Interviewer: What surface does this 66-residue minibinder cover on its target, a condensation domain-containing protein?

The target sequence: MNDALTLHELAVPLTLDELAVPLRALRLLAADFGHLPAPCAHVSTIYPNQLKLSFHDGLTDFETWRDALGIAPDAVDCREQGGGQTRALSLTTDYAGAELRLVAYGDVLAPATAAGRDVR

The starting binder: SEYIRKKYKGFISYLRKFKKEHPQFKKLVNAMISETKHNYDIMLDYELEESMDDHKELLEDLLKRQ

The two are predicted to dock like this:
């Protein structure tokens, strides 16, 4: 966050070295949380201090990661996207010097009944 | 969808205006334009919308800092 603003304010050309922090954070996540569901992992020259993990198979993997990282549920942002058809959950935390961002996407329209005895 | 198409076109216009008004951010804004055009072709609507909103927030934060 602050690192991204500083680099862009100074108009400094970005090299691969400027992505070292999120890349190291990803290796540390793999070492510390290698048993958790695999995210899509992204680094970005636009947000050079950010490591983004995205989850596209429902919201459960996001919750598993949130809990393992020790982040309280009230730190999670929830919003509707796509004109109200998709729910997005997100959180941001500091990890290993990086801005770690998690995002998950789920369907806003859920079945009215999901209980096993009412499946018929 | 018509919603995301209109938002995309408006955002590209916003970026071009921002670049003209703030040439010190030319490299950043060019990267955003290039990425957003690419993302329009390959991202789901909700991912593209999030990306465009994030880019706008970053530029607004840069303006608040001077």
């Amino acid at each position: 966050m602050n690192d991204a603003l500083t680099l862009h304010e100074l108009a400094v050309p970005l090299t691969l070295d400027e992505l070292a922090v999120p890349l190291r954070a990803l290796r540390l996540l793999a070492a510390d949380f290698g048993h958790l569901p695999a995210p899509c992992a992204h680094v970005s020259t636009i947000y050079p201090n950010q490591l983004k993990l995205s989850f596209h198979d429902g919201l459960t993997d996001f919750e598993t990661w949130r809990d393992a990282l020790g982040i309280a549920p009230d730190a999670v942002d929830c919003r509707e996207q796509g004109g109200g058809q998709t729910r997005a959950l997100s959180l941001t935390t500091d990890y290993a010097g990086a801005e770690l961002r998690l995002v998950a996407y789920g369907d806003v329209l859920a079945p009215a009944t999901a209980a096993g005895r009412d499946v018929r | 969808s018509e919603y995301i198409r209109k938002k995309y076109k408006g955002f590209i216009s916003y970026l071009r205006k921002f670049k003209k008004e703030h040439p010190q951010f030319k490299k950043l804004v060019n990267a955003m334009i290039s990425e957003t055009k690419h993302n329009y072709d390959i991202m789901l609507d909700y991912e593209l919308e999030e990306s465009m909103d994030d880019h706008k927030e970053l530029l607004e934060d840069l303006l608040k800092r001077q």

Designer: The binder's second and third helices lie across a target helix bearing Leu5, His8 and Glu9, a loop bearing Ile46 and Tyr47, and strands bearing Arg101 and Tyr105. The structures here are computed rather than measured, so every effect on binding is a prediction too.

Interviewer: What does E49H, in the third helix, do?

Designer: It roughly ties with the starting design in silico, so it is not kept. Neither glutamate nor histidine makes a lasting contact with the target here. Binder Asp54 loses its salt bridge to target Arg101, without evident cost.

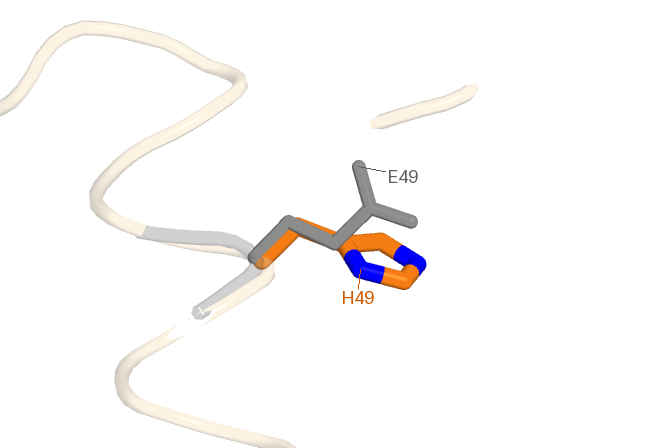
E49H, with the old binder overlaid on the new pose, the old side chain gray and the new orange; target residues, otherwise blue, are too distant to appear. These views use one predicted model apiece and draw its polar contacts as dashes; the description keeps to bonds found in a majority of the models.

Interviewer: And H55F/L58F, further along that helix?

Designer: That design underperforms the start in silico by a wide margin. Binder His55 originally rests against target Ile46 and Tyr47 and hydrogen-bonds to the latter, while binder Leu58 touches target Leu5 and Tyr47. The variant has no reliable placement, so lost hydrogen bonding and crowding are only possible explanations.

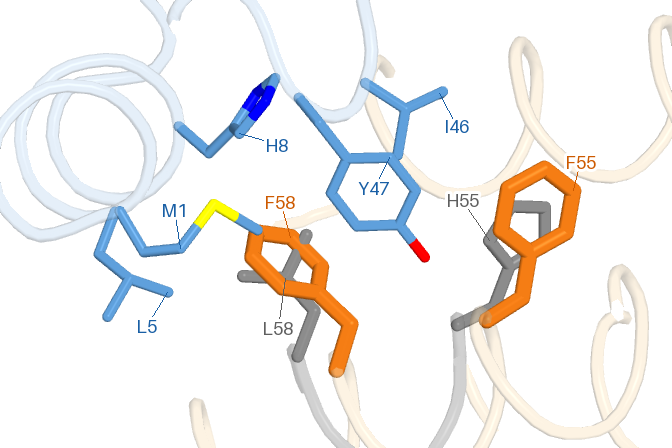
H55F/L58F near target Leu5, His8, Ile46 and Tyr47.

Interviewer: How about M32Q/E47K?

Designer: It greatly underperforms the start in silico, and its position on the target is uncertain. Glutamine puts a polar group where binder Met32 meets target Ile46. Lysine reverses the charge of binder Glu47, which hydrogen-bonds to target His56 and touches Tyr105. Either mutation could be responsible.

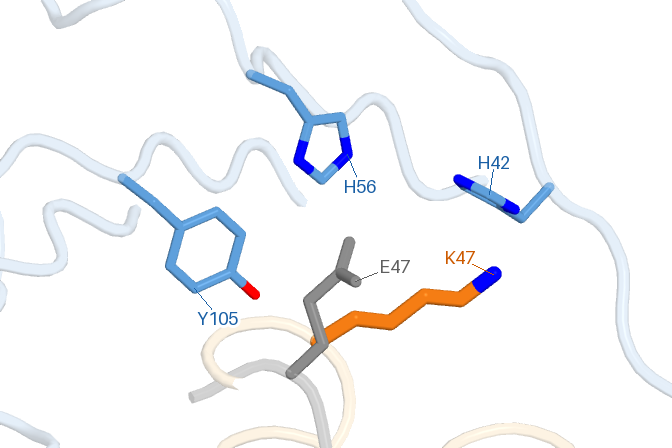
E47K near target His42, His56 and Tyr105.

Interviewer: What happens with L28S/L58F?

Designer: In silico it heavily underperforms the start. Binder Leu28, in the second helix, normally sits against target His8 and Ile46. Serine may be too small and polar for that, or phenylalanine too bulky at binder position 58, but no dependable pose distinguishes these possibilities.

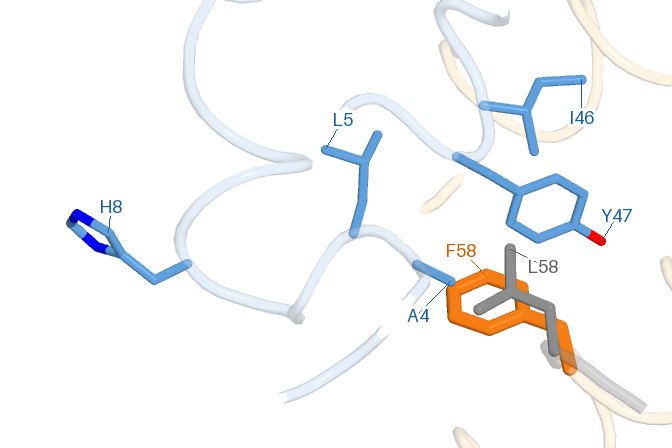
L58F among target Leu5, His8, Ile46 and Tyr47.

Interviewer: What about F25S, in the loop before the second helix?

Designer: This one underperforms the start in silico. Binder Phe25 leans on target His8, whereas serine only grazes target Leu10. The binder shifts, gaining contacts with target Leu7, but its Leu28 leaves target His8, and its Leu58 and Asp61 leave target Leu5. The ring may help position the binder along this helix.

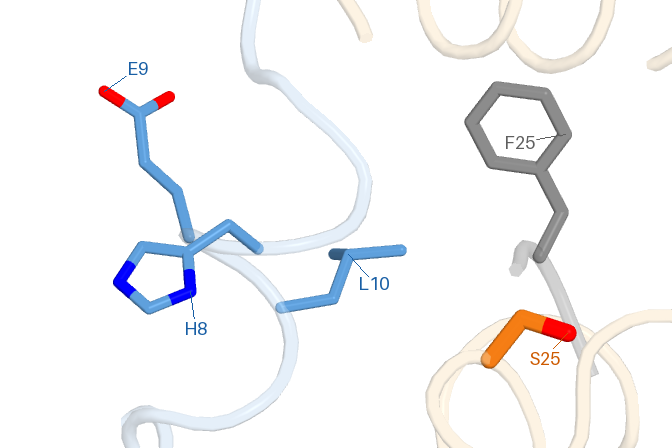
F25S beside target His8, Glu9 and Leu10.

Interviewer: How does D54E/L58E fare?

Designer: It underperforms the start in silico, with no trustworthy pose. Binder Asp54 pairs with target Arg101 and makes a backbone hydrogen bond with Tyr47. Lengthening it might disturb that geometry, while replacing binder Leu58 with glutamate would bring charge into a hydrophobic contact.

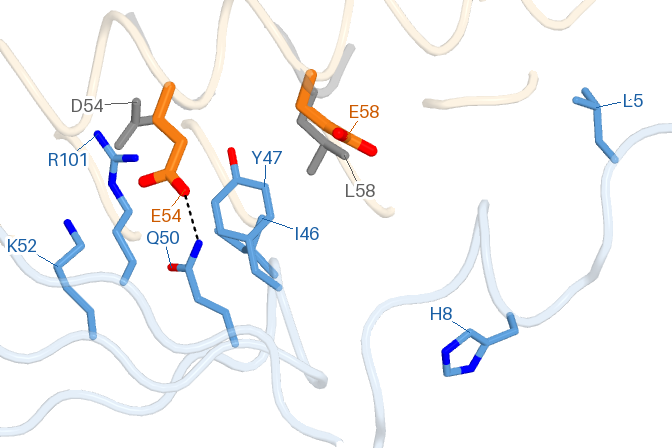
D54E/L58E near target Leu5, Tyr47, Lys52 and Arg101.

Interviewer: And E47L on its own?

Designer: The design sharply underperforms the start in silico and cannot be placed reliably. Leucine cannot reproduce the glutamate's hydrogen bond to target His56. Together with the earlier design carrying lysine, this suggests that the position prefers an acidic hydrogen-bond acceptor.

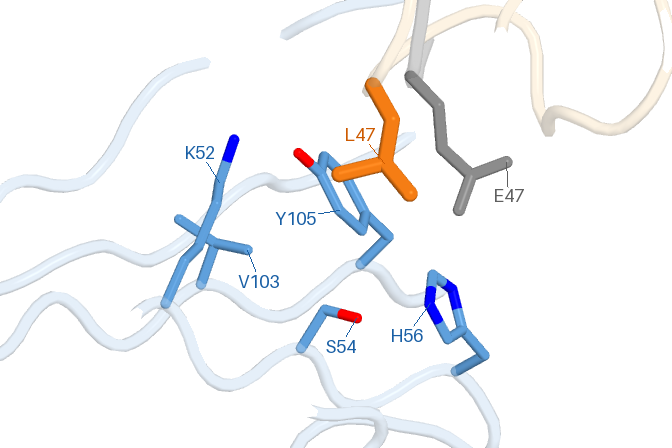
E47L near target Lys52, His56 and Tyr105.

Interviewer: What comes of T36A/H55F?

Designer: It underperforms the start in silico, and the pose is unresolved. Binder Thr36 has no persistent target contact, so suspicion falls on losing the polar ring of binder His55 beside target Tyr47. Still, alanine could affect the binder's own structure.

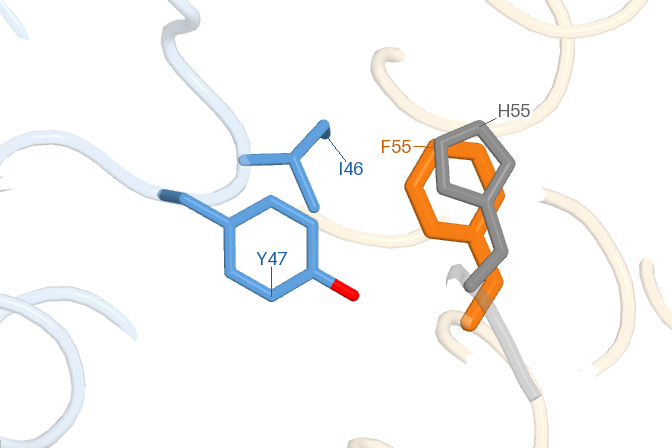
H55F beside target Ile46 and Tyr47.

Interviewer: How about L28E/L58M?

Designer: That pair underperforms the start severely in silico. Glutamate would put charge against target Ile46, and methionine substitutes a flexible chain for the branched leucine against target Leu5 and Tyr47. Without a credible pose, neither can be singled out.

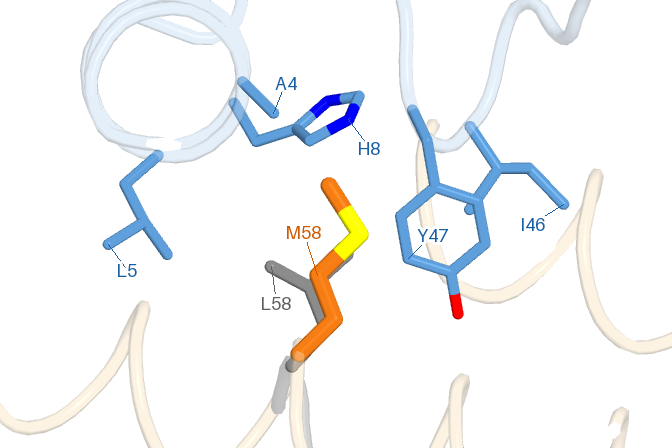
L58M, overlaid on the earlier design's pose, near target Leu5, His8, Ile46 and Tyr47.

Interviewer: And L28I/H55F?

Designer: In silico, it underperforms the start and has no clear placement. Isoleucine keeps binder position 28 hydrophobic but changes its shape. Every design carrying H55F has fallen behind, which hints that histidine suits target Tyr47, although that mutation never appears alone.

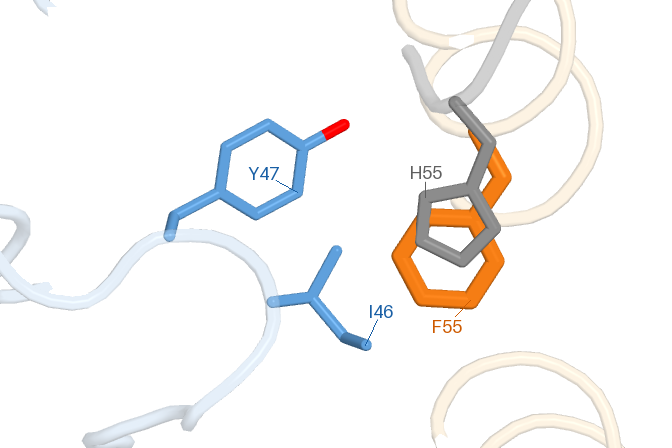
H55F with target Ile46 and Tyr47.

Interviewer: What does F25L do?

Designer: It underperforms the start in silico. Leucine settles against target Leu10 instead of His8, and the binder shifts. Its Leu28 loses target His8, its Leu58 loses target Leu5, and its Asp54 no longer pairs with target Arg101. Since serine also displaces the binder, the aromatic ring probably matters beyond being hydrophobic.

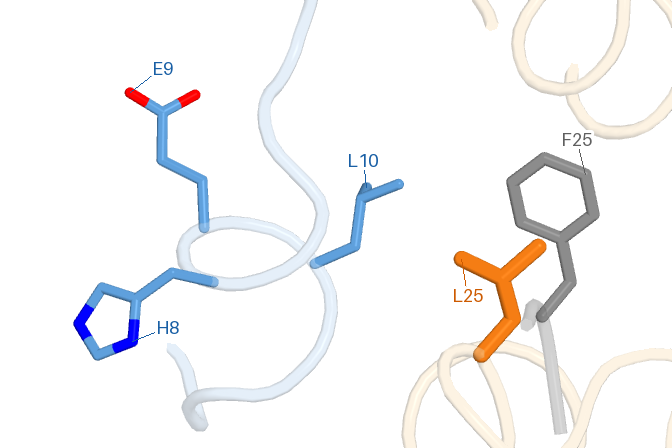
F25L beside target His8, Glu9 and Leu10.

Interviewer: What about E50N, in the third helix?

Designer: It outperforms the start in silico and becomes the best design so far. Glutamate forms a salt bridge with target Arg101 and a hydrogen bond with Tyr105. The shorter, neutral asparagine instead hydrogen-bonds to target Gln81, makes a backbone hydrogen bond with Arg79 and rests on Tyr105.

The pose shifts, bringing binder Tyr3 onto target Gly82 and Gly83. These gains appear to outweigh the losses, which include binder Leu28's contact with target Ile46.

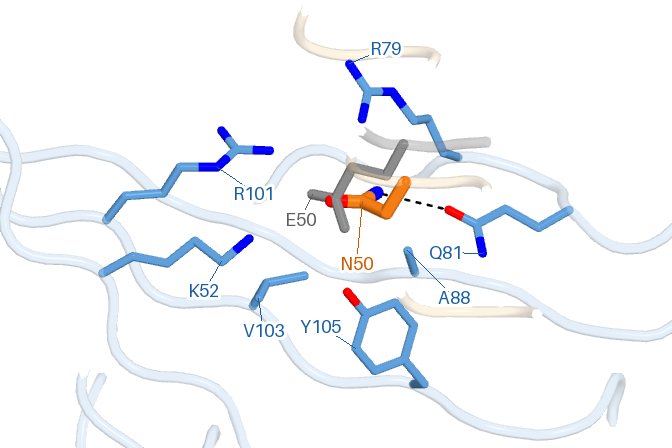
E50N among target Arg79, Gln81, Arg101 and Tyr105.

Interviewer: With E50N carried forward, what does R65Q do?

Designer: It comes out about level with the best design so far in silico and is not kept. In this pose, neither arginine nor glutamine consistently reaches the target, which may explain the tolerance. Binder Leu62 loses contact with target Leu5, with little apparent effect.

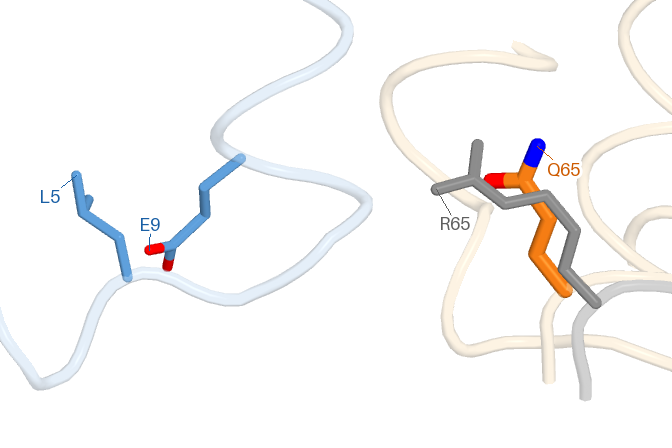
R65Q near target Leu5 and Glu9.

Interviewer: And Y3H, in the first helix?

Designer: That underperforms the E50N design in silico. Tyrosine lies against target Gly82 and Gly83 and hydrogen-bonds to the Gly83 backbone, while histidine retains only the Gly82 contact. Glycines leave the backbone accessible, and histidine may be too short to take full advantage. Binder Leu62 also leaves target Leu5.

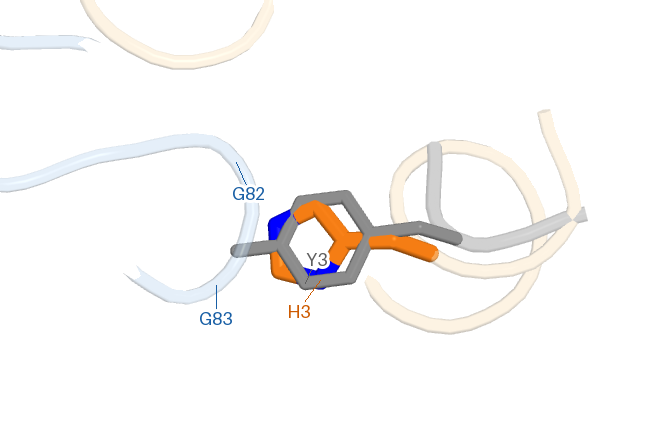
Y3H beside target Gly82 and Gly83.

Interviewer: How does K27Y/D53Y fare?

Designer: In silico it outperforms the E50N design, so both mutations join the best design so far. Binder Lys27, in the second helix, only brushes target Leu10 and Val12, whereas tyrosine lies across Ala11, Val12 and Pro13, a nonpolar stretch suited to a broad ring. Binder Tyr53 touches target Arg79, as the aspartate does.

Elsewhere, binder Leu28 regains target Ile46, binder Glu47 pairs with target Lys52, and binder Tyr46 trades a hydrogen bond with target His56 for contact with Thr86. Neither mutation can take the credit alone.

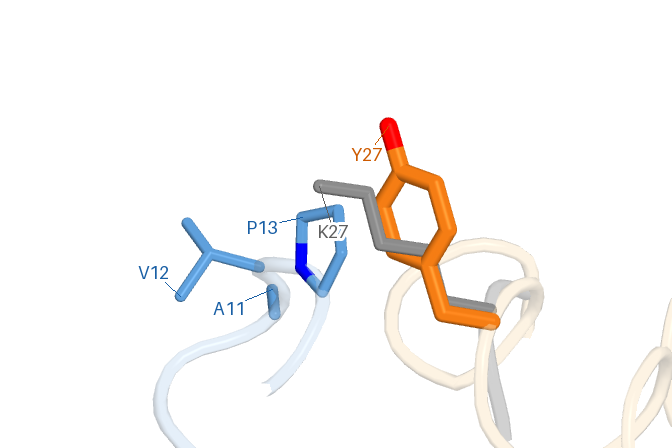
K27Y, with the old binder overlaid on the new pose, beside target Ala11, Val12 and Pro13.

Interviewer: On that background, what about Y3N/R65W?

Designer: It underperforms the best design so far by a large margin in silico. Asparagine loses the tyrosine's hold on the target's glycine loop. Binder Arg65 by now touches target Leu5, hydrogen-bonds to Thr6 and forms a salt bridge with Glu9, whereas tryptophan merely skims Glu9. Binder Asn50 also switches a hydrogen bond from target Gln81 to Arg79. Both mutations may contribute.

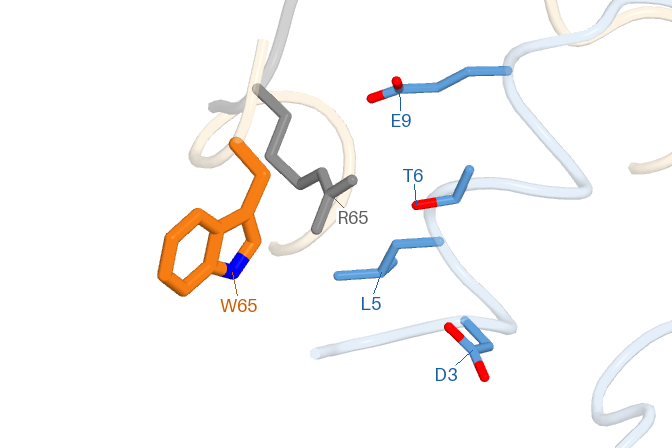
R65W near target Asp3, Leu5, Thr6 and Glu9.

Interviewer: What happens with Y46N, in the third helix?

Designer: It roughly matches the best design so far in silico, and tyrosine stays. Asparagine preserves the backbone hydrogen bond with target Gln81 and the contact with Tyr105, but loses Thr86. Other contacts lapse too, including binder Phe25 against target His8. The contacts do not explain why this costs so little.

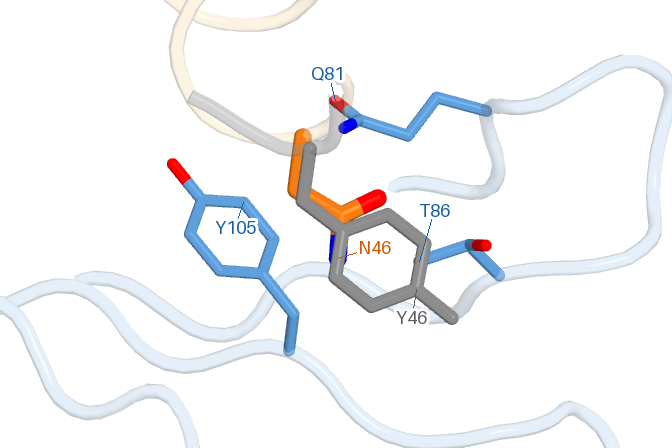
Y46N near target Gln81, Thr86 and Tyr105.

Interviewer: And E49S?

Designer: The design greatly underperforms the best design so far in silico. Binder Glu49 now lies against target Gln81 and hydrogen-bonds to the Gly82 backbone, while serine scarcely reaches Gln81. Binder Tyr3 and Asn50 also lose their hydrogen bonds to target Gly83 and Gln81, respectively. The earlier tolerance of histidine probably reflects the starting pose, in which this position is not engaged.

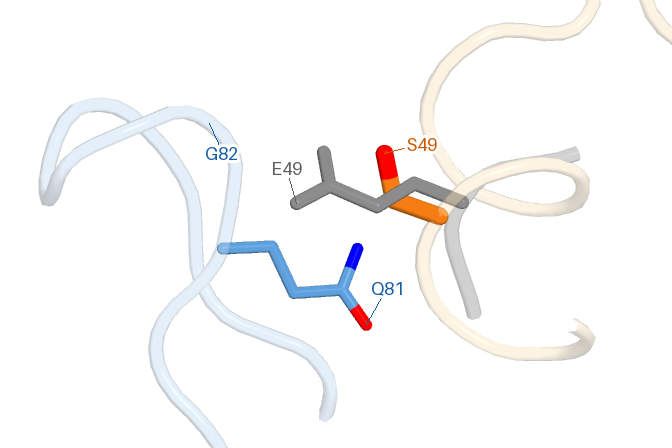
E49S beside target Gln81 and Gly82.

Interviewer: Which design is best overall?

Designer: The one carrying K27Y/E50N/D53Y. It far outperforms the start in silico, and its interface is predicted with confidence.

Its sequence: SEYIRKKYKGFISYLRKFKKEHPQFKYLVNAMISETKHNYDIMLDYELENSMYDHKELLEDLLKRQ

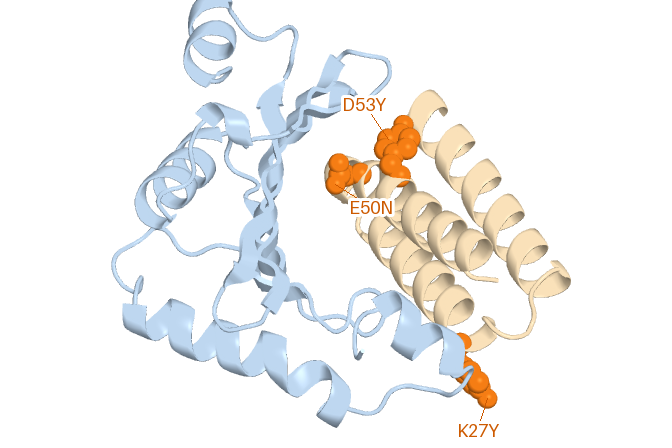
The final complex, with the target pale blue, the binder pale orange and the side chains changed by K27Y/E50N/D53Y as orange spheres.

Interviewer: So what does this target want from a binder?

Designer: The predictions favor a hydrophobic center, with binder Leu28, Met32 and Leu58 against target Ile46 and Tyr47, and binder His55 supplying hydrogen bonding. The evidence for these comes from paired mutations. Around that center, they favor aromatic rings: binder Phe25 on target His8, binder Tyr3 on the glycine loop, and the pair of binder Tyr27 and Tyr53 on target Ala11 to Pro13 and Arg79, respectively.

They also favor well-placed polar groups: binder Asn50 and Glu49 by target Gln81, binder Glu47 and Asp54 facing the target's basic residues, and probably binder Arg65 opposite target Glu9. Binder position 46 appears more forgiving.

The changes to avoid, on these predictions, are shrinking binder Tyr3, Phe25 or the engaged Glu49, removing the acid at position 47, and probably adding charge or bulk to the center. A position that seems dispensable in one pose can matter once the binder shifts.